# Fitting a nanobody to a DUF2288 protein

The surface covered by this nanobody was a patchwork of helices, strands and loops, with hydrophobic side chains lying beside polar and charged ones. It belonged to a DUF2288 domain-containing protein from Kangiellaceae. All structures and binding effects here were computed from a model's assessment of the interface, and none was measured.

Target sequence: MNKDKDSQQNDLEQKTDSFTQLTPREELVAKLNGETAIVAWKEIERFFAKGNLLLIDQDVDLINCAADLSLDNAEEIKPLIDSEKIQRMPMEFVKENCKPETEFWTVVVAPYILSQLKK

Starting nanobody: EVQVVESGGGLVQPGGSLRLSCAASGFSSSSIIFLFGWYRQAPGNQHERVAIIRLLGDTEYPDSVKGRFTISRDNAKNTGYLQMNSLKSEDTAVYYCAAGDSFSHEDGYWGQGTQVTVSS

Backbone model:
Amino acid sequence: MNKDKDSQQNDLEQKTDSFTQLTPREELVAKLNGETAIVAWKEIERFFAKGNLLLIDQDVDLINCAADLSLDNAEEIKPLIDSEKIQRMPMEFVKENCKPETEFWTVVVAPYILSQLKK
Amino acid sequence: EVQVVESGGGLVQPGGSLRLSCAASGFSSSSIIFLFGWYRQAPGNQHERVAIIRLLGDTEYPDSVKGRFTISRDNAKNTGYLQMNSLKSEDTAVYYCAAGDSFSHEDGYWGQGTQVTVSS
């Protein structure tokens, strides 16, 4: 039994801690997922001005991206940057897509805010 | 035309301080500068890495400068800084900055260097 099946099996019986232990990466992903928020452009615009706002392409898993960045996982992050799926928020994107109330999924990987346009 | 330009070098007495600047230009506004690094070379010696700062602000220093030198970055200006305190005569060297668009500074863009002289 793998640790990942806990939700389906736990409905039927209690399990000890060893059944439900998460790996360190799984714990980080859960933490980052809980810290992800929907935020309006007007609230994050100041990080754009500081150069600390990153745009994450909509086909990228935001939380896994945040985890890889937090872990300094260069093998996973470098291809995304090279293909412009992670970039400093471009002025052109702001002009075309951002009104004050435009919503983004956001998660902090200090000192940066990772942002992904909410559909 | 990516360019890296160092400034802030000069002559200083032992125990003094200098702040070096590393201005990176020619990167696109959406590009990410992954690291700034400072290196130094005294005549007759190999170059020595004296500080790096990565994308998330992690820093590394060799023991020879740890506690005396502080690297920082200003993302809005695409500029790295090296604050050098408690300078010693052995800190005399040409200081070079590198700015990289990858996690490795070895492929980065290097400046022309700025002379730092610590003279008693």
């Amino acid at each position: 039994m793998n640790k990942d099946k806990d939700s389906q099996q736990n409905d039927l019986e209690q399990k000890t801690d060893s059944f439900t232990q998460l790996t360190p990466r799984e714990e980080l992903v859960a933490k980052l997922n809980g810290e992800t928020a929907i935020v309006a452009w007007k609230e994050i615009e100041r990080f754009f001005a500081k150069g600390n706002l990153l745009l994450i392409d909509q086909d990228v898993d935001l939380i896994n991206c945040a985890a890889d960045l937090s872990l300094d996982n260069a093998e996973e992050i470098k291809p995304l940057i090279d293909s412009e799926k992670i970039q400093r928020m471009p002025m052109e994107f702001v002009k075309e897509n951002c009104k004050p109330e435009t919503e983004f999924w956001t998660v902090v990987v200090a000192p940066y805010i990772l942002s992904q346009l909410k559909k | 035309e990516v360019q890296v330009v160092e400034s802030g070098g000069g002559l200083v007495q032992p125990g003094g301080s200098l702040r070096l600047s590393c201005a990176a230009s020619g990167f696109s506004s959406s590009s990410i500068i992954f690291l700034f690094g400072w290196y130094r070379q005294a005549p007759g010696n190999q170059h020595e890495r004296v500080a790096i700062i990565r994308l998330l602000g992690d820093t590394e220093y060799p023991d020879s400068v740890k506690g005396r030198f502080t690297i920082s970055r200003d993302n809005a200006k695409n500029t790295g800084y090296l604050q050098m305190n408690s300078l010693k005569s052995e800190d005399t060297a040409v200081y070079y900055c590198a700015a990289g668009d990858s996690f490795s500074h070895e492929d980065g863009y290097w400046g022309q260097g700025t002379q730092v002289t610590v003279s008693s």

Numbering runs sequentially along each chain and follows no antibody scheme. Each variant was built on, and compared with, the best design up to that point, called the parent sequence.

## CDR2 and the target's Asp72 loop

The first variant changed aspartate 58 to arginine in CDR2, the nanobody's second binding loop. Predicted affinity increased. The starting design could not be placed on the target with confidence, whereas the new Arg58 lay against the target's Asp72, formed a salt bridge with it and hydrogen-bonded to the backbone of target Ser70. Putting a positive charge where a negative one might have repelled Asp72 probably explained the gain. Arg58 was carried forward.

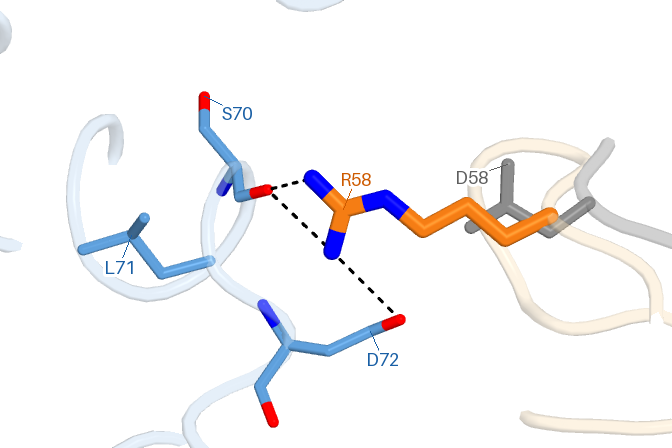
Aspartate 58 to arginine, with the old side chain in gray, the new one in orange, and target residues Ser70, Leu71 and Asp72 in blue. Only one of the repeated predictions is pictured each time, with dashes for its possible hydrogen bonds; the text counts only contacts that most of the models share.

## CDR1 and the strand around the target's Arg88

Serine 30 to tyrosine in CDR1 came paired with leucine 55 to alanine in CDR2, and predicted binding was reduced. In the parent sequence, Ser30 shared a backbone hydrogen bond with the target's Arg88 and rested on its Pro90. The nanobody's Leu55 leaned on target Tyr112 and hydrogen-bonded to it through its own backbone. The variant had no reliable placement. Crowding by tyrosine or lost packing with alanine could each have been responsible, and neither substitution was kept.

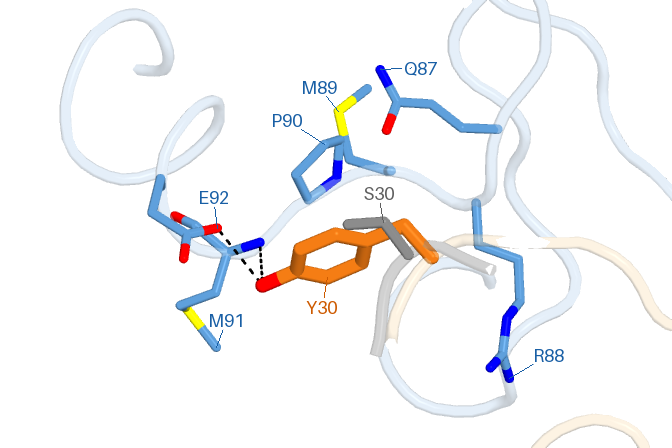
Serine 30 to tyrosine beside the target stretch from Gln87 to Glu92.

Another variant combined serine 29 to phenylalanine with isoleucine 32 to leucine, both in CDR1. Predicted affinity decreased sharply. Ser29 had only grazed the target's Arg88, while Ile32 had nestled against target Ile81, Ile86 and Gln87. One substitution added a large ring and the other moved a side chain's branch point, but with no trustworthy bound structure, this pair alone could not show which mattered.

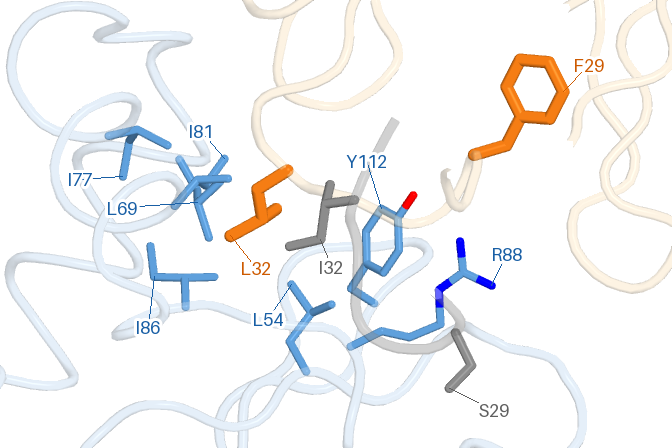
Serine 29 to phenylalanine and isoleucine 32 to leucine, laid onto the parent's pose near target Leu54, Ile81, Ile86 and Arg88.

Changing isoleucine 32 to tryptophan, on its own, greatly reduced predicted binding. Isoleucine had offered a compact hydrophobic surface to the target's Ile81, on a helix, and Ile86, on a strand. Tryptophan is hydrophobic too, but its rigid double ring was probably too large for the space, and the model no longer settled on a binding arrangement.

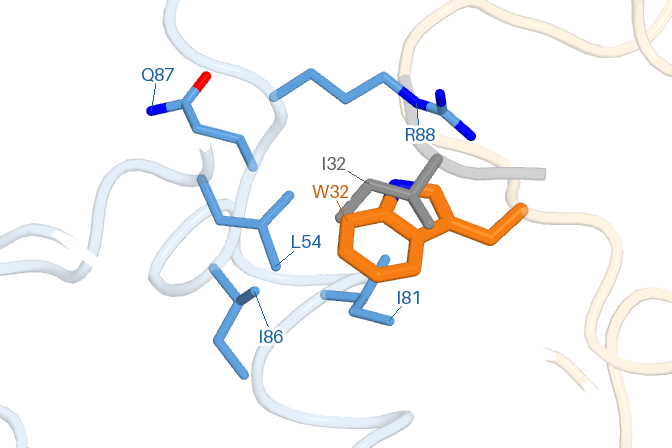
Isoleucine 32 to tryptophan among target Leu54, Ile81, Ile86, Gln87 and Arg88.

With isoleucine 32 to tyrosine, predicted affinity again fell steeply. The packing against target Ile81, Ile86 and Gln87 gave way to an uncertain placement. Tyrosine is smaller than tryptophan, yet its flat ring and polar tip may still have been a poor match for a patch that suited a short, branched hydrocarbon. Ile32 stayed.

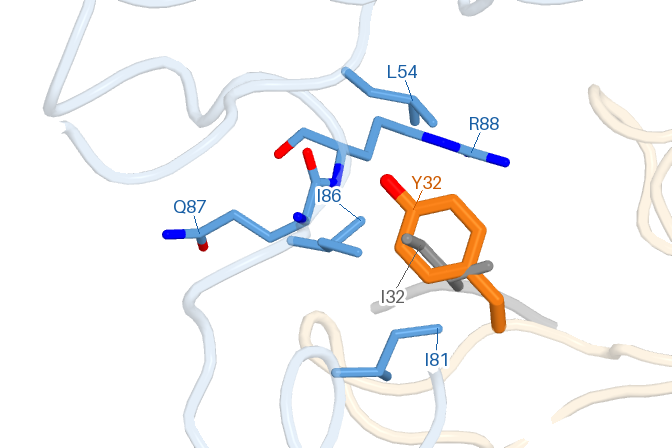
Isoleucine 32 to tyrosine, shown with target Leu54, Ile81 and Ile86 through Arg88.

## Where CDR1 and CDR2 shared the surface

In CDR2, leucine 56 to phenylalanine brought a large decrease in predicted affinity. Leu56 had fitted against the target's Ser70, Val109 and Tyr112, and the variant could not be positioned reliably. Because both side chains are hydrophobic, the likelier problem was the bulk and shape of the ring.

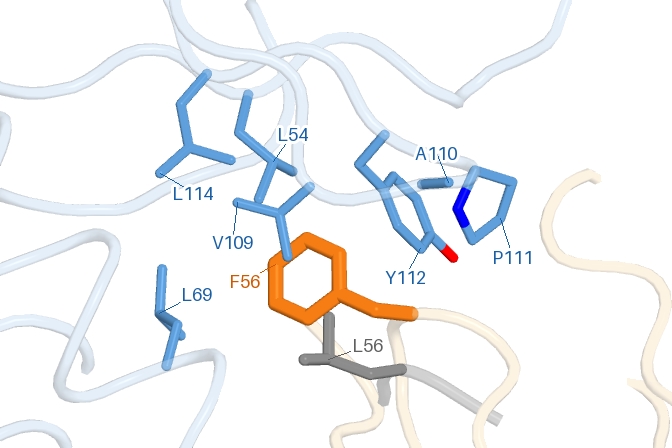
Leucine 56 to phenylalanine near target Leu69 and Val109 through Tyr112.

Isoleucine 32 to arginine was then tried together with arginine 58 to asparagine. Predicted binding was strongly reduced. The first substitution put a long, charged side chain where Ile32 had met the target's Ile81 and Ile86, and the second removed the charge that had paired with target Asp72. Both were plausible liabilities, but no dependable complex emerged and their effects could not be separated.

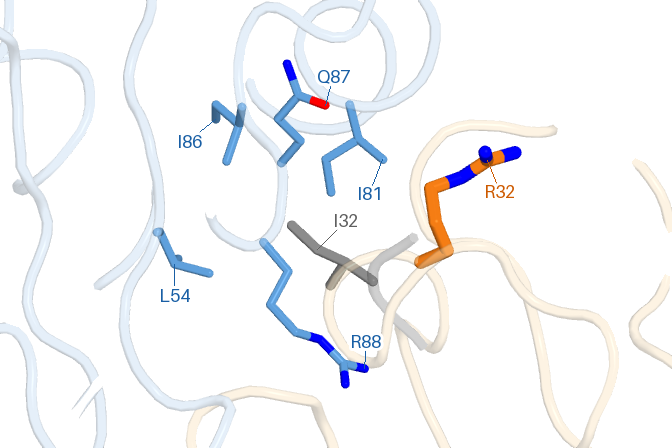
Isoleucine 32 to arginine, laid onto the parent's pose beside target Leu54, Ile81, Ile86 and Gln87.

Serine 29 to phenylalanine returned as a single substitution, and predicted affinity dropped sharply. It was therefore enough by itself to unsettle the modelled complex, which left the effect of its earlier partner, leucine at position 32, unknown. The faint contact between Ser29 and the target's Arg88 did not explain so large a loss. The loop may simply have needed a small or polar residue there.

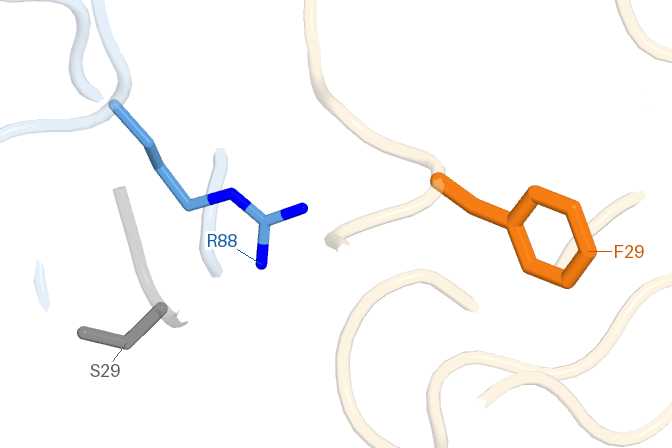
Serine 29 to phenylalanine, overlaid on the parent's pose next to target Arg88.

When the substitution was arginine 58 to serine, predicted binding was reduced. Serine is uncharged, so it could not replace the salt bridge to target Asp72, and it was probably too short to reach the backbone of target Ser70. As with aspartate at this position, the nanobody's placement was uncertain. The parent sequence kept its arginine.

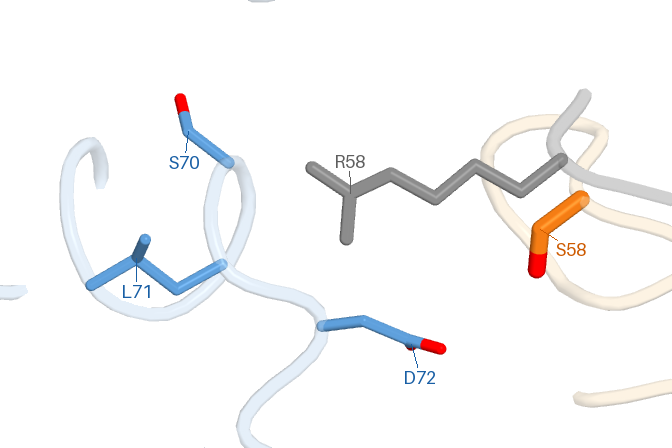
Arginine 58 to serine opposite target Ser70, Leu71 and Asp72.

The next variant joined serine 30 to threonine with leucine 35 to tryptophan, both in CDR1. Predicted affinity increased greatly. Thr30 preserved the backbone hydrogen bond to target Arg88 and the contact with target Pro90, and with its extra methyl group it also reached target Gln87. Position 35 had no consistent contact with the target as either leucine or tryptophan. Farther away, Ala76 in the nanobody's framework gained a backbone hydrogen bond with target Lys50.

Threonine may have tightened the fit along the strand, and tryptophan may have supported the loop from within the nanobody. Neither was tested alone, so the credit belonged to the pair, and both entered the parent sequence.

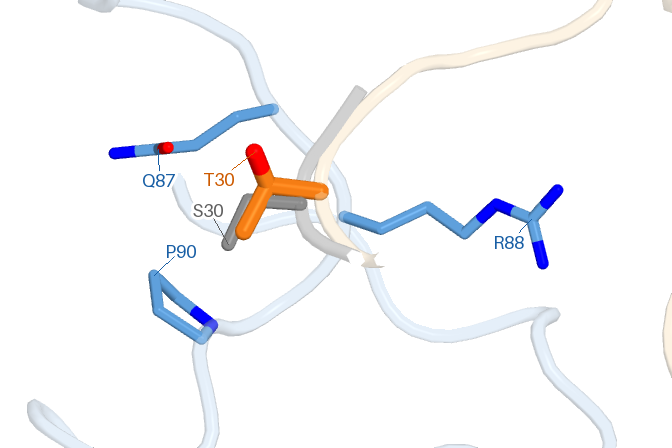
Serine 30 to threonine alongside target Gln87, Arg88 and Pro90.

## The CDR2 turn and the target's Pro111 loop

On this parent sequence, leucine 56 to valine reduced predicted binding by a wide margin. Leucine had touched the target's Ser70, Val109 and Tyr112, whereas valine met only its Leu69. Framework Asn75 picked up a contact with target Tyr112, but that did not make up the difference. Valine branches right next to the backbone, which may have given the turn an unsuitable shape.

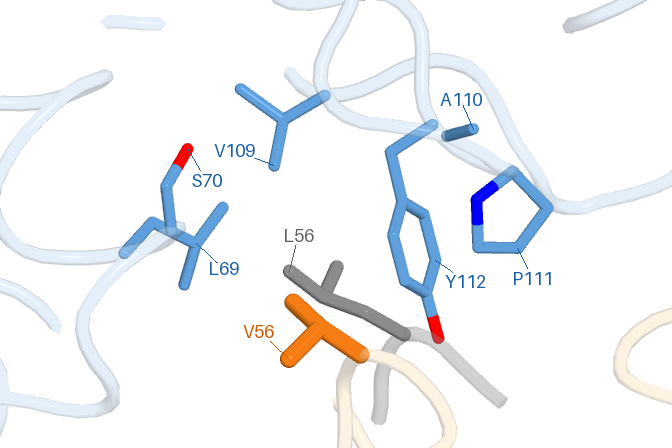
Leucine 56 to valine with target Leu69, Ser70 and Val109 through Tyr112.

One residue along, glycine 57 to aspartate improved predicted binding. Glycine had made no lasting contact with the target, while Asp57 rested against target Pro111, and framework Asn75 came into contact with target Gly51. No salt bridge appeared, so the benefit more likely came from added packing or a less flexible turn than from charge pairing. Asp57 was retained.

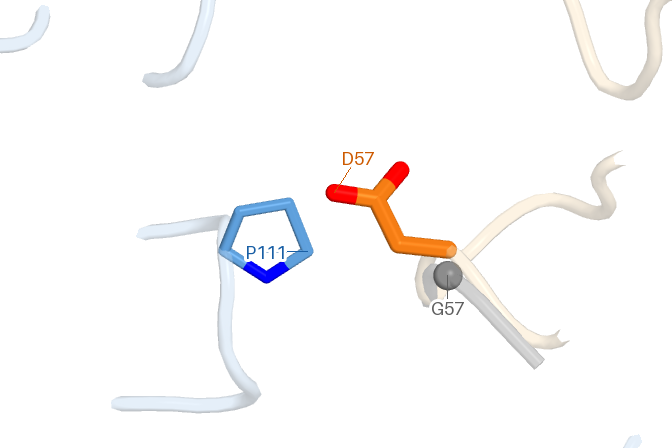
Glycine 57 to aspartate next to target Pro111.

Leucine 56 to valine was tried again with Asp57 in place, and predicted affinity once more decreased steeply. Valine made the same trade, giving up target Ser70, Val109 and Tyr112 for Leu69, and the nanobody's Asn75 lost touch with target Gly51. The same result in two backgrounds suggested that the mismatch lay with valine itself.

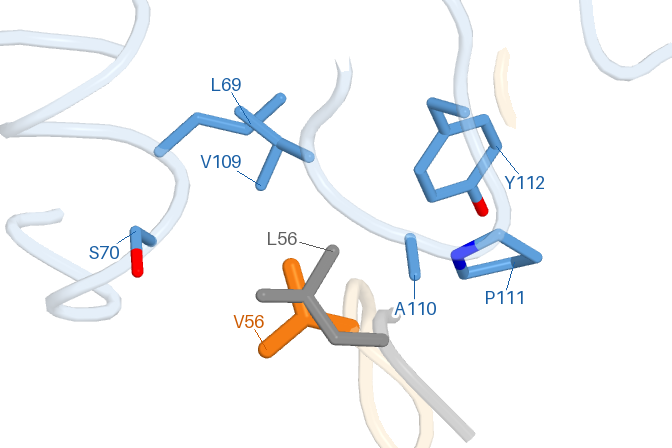
Leucine 56 to valine, shown with target Leu69, Ser70, Val109 and Tyr112.

Changing leucine 55 to arginine lowered predicted affinity. Leu55 had lain against the target's Tyr112. Arg55 instead formed a salt bridge with target Asp72 and a hydrogen bond to the backbone of target Ser70, and the nanobody's Arg58 lost exactly those interactions.

Other contacts shifted as well. The nanobody's Ile32 and Ile33 engaged target Tyr112, while its Leu56 left that ring and gained a backbone hydrogen bond with target Ala110. The second arginine seemed to displace the first at the cost of CDR2's hydrophobic packing, and Leu55 was kept.

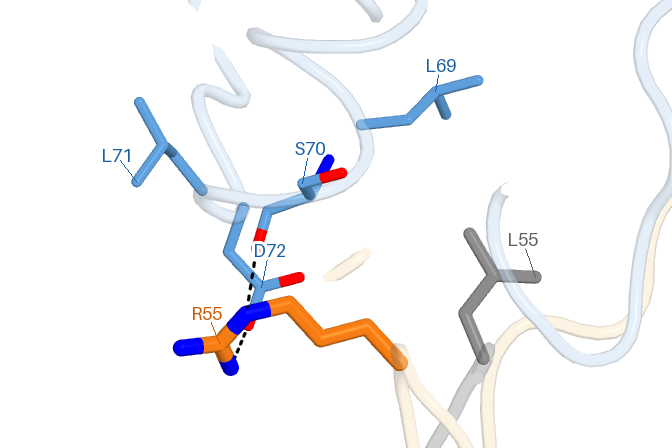
Leucine 55 to arginine near target Leu69 through Asp72, with the parent laid onto the variant's pose.

## Along the target's strands and helices

Back in CDR1, threonine 30 to tryptophan caused a large fall in predicted affinity. Thr30 had sat against target Gln87 and Pro90 while its backbone bonded to target Arg88, and the tryptophan variant had no convincing bound position. Backbone pairing requires two chains to approach closely, which a big ring could have prevented. The earlier variant with tyrosine here fitted that reading, although it carried a second substitution.

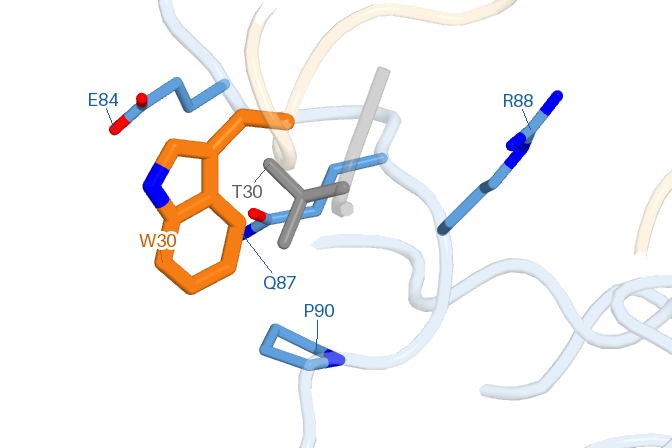
Threonine 30 to tryptophan beside target Glu84, Gln87, Arg88 and Pro90.

Phenylalanine 34 to tryptophan in CDR1 was combined with phenylalanine 103 to tryptophan in CDR3, and predicted binding was much reduced. Trp34 kept the contact with target Ile81 and added target Ile77. Trp103 touched only the target's Ala74, whereas Phe103 had also reached its Asp72 and Ile77.

Elsewhere, the nanobody's Ile32 gained contact with target Ile86, and the backbone of its Leu55 bonded to target Tyr112. The two larger rings may have competed for room along the same helix, but this mix of gains and losses did not fully explain the size of the drop. Both phenylalanines stayed.

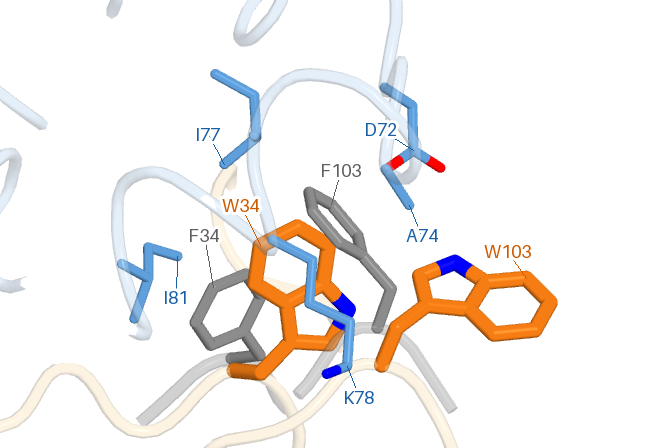
Phenylalanine 34 to tryptophan and phenylalanine 103 to tryptophan along target Asp72, Ala74, Ile77 and Ile81.

In the CDR2 turn, leucine 56 to proline increased predicted affinity. Proline held on to the target's Ser70 and Val109, both of which valine had lost, and exchanged target Tyr112 for Ala110. In CDR1, Ile32 gained contacts with target Ile86 and Tyr112, and the backbone of Ile33 hydrogen-bonded to that tyrosine, while framework Asn75 lost its own hydrogen bond to it.

Proline's ring restricts the backbone, and it may have held the turn in a suitable shape while leaving CDR1 room to reach the tyrosine. Proline and valine are similar in size, so geometry probably separated them. Pro56 was kept.

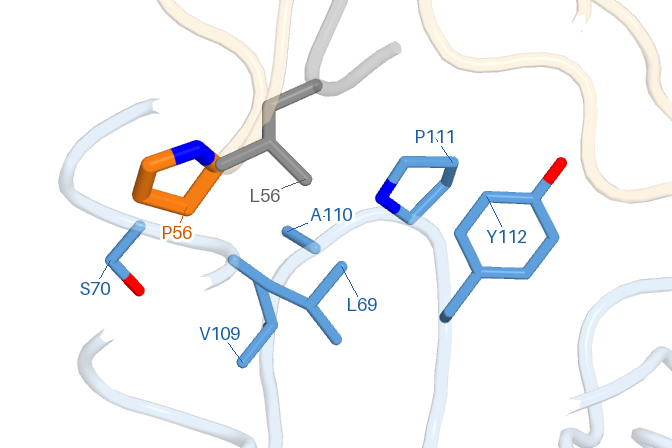
Leucine 56 to proline with target Leu69, Ser70 and Val109 through Tyr112.

## The whole interface

The best design overall carried serine 30 to threonine, leucine 35 to tryptophan, leucine 56 to proline, glycine 57 to aspartate and aspartate 58 to arginine. Its predicted binding was greatly improved over the start, and its interface was modelled with confidence.

Final nanobody: EVQVVESGGGLVQPGGSLRLSCAASGFSSTSIIFWFGWYRQAPGNQHERVAIIRLPDRTEYPDSVKGRFTISRDNAKNTGYLQMNSLKSEDTAVYYCAAGDSFSHEDGYWGQGTQVTVSS

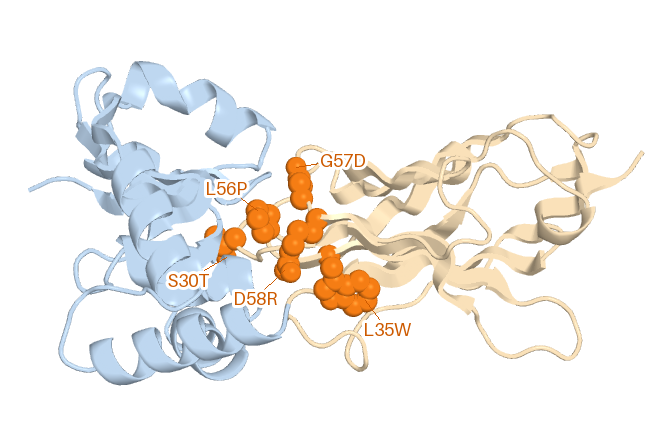
The final complex, with the target in pale blue, the nanobody in pale orange and the side chains that differ from the start as orange spheres.

In CDR1, the predictions favored compact residues at positions 29, 30 and 32. Thr30 paired its backbone with the target's Arg88, and Ile32 covered the largely hydrophobic patch of target Leu54, Ile86, Gln87 and Tyr112. Trp35 was favored in combination with Thr30, though it made no regular contact with the target. Phe34 and CDR3's Phe103 supplied aromatic surfaces for the helices around target Leu69 and Ile77. The framework contributed too, through Arg73, Asn75, Ala76 and Asn78, although none of these was varied.

In CDR2, the predictions favored hydrophobic Leu55 against target Tyr112, Pro56 and Asp57 against the target stretch from Val109 to Pro111, and a long, positively charged side chain at position 58 to pair with target Asp72. They disfavored phenylalanine or valine at 56, a competing arginine at 55, and serine or aspartate at 58. In the other loops, the changes to avoid were aromatic rings at 29, 30 and 32, and enlarging both Phe34 and Phe103 to tryptophan at once.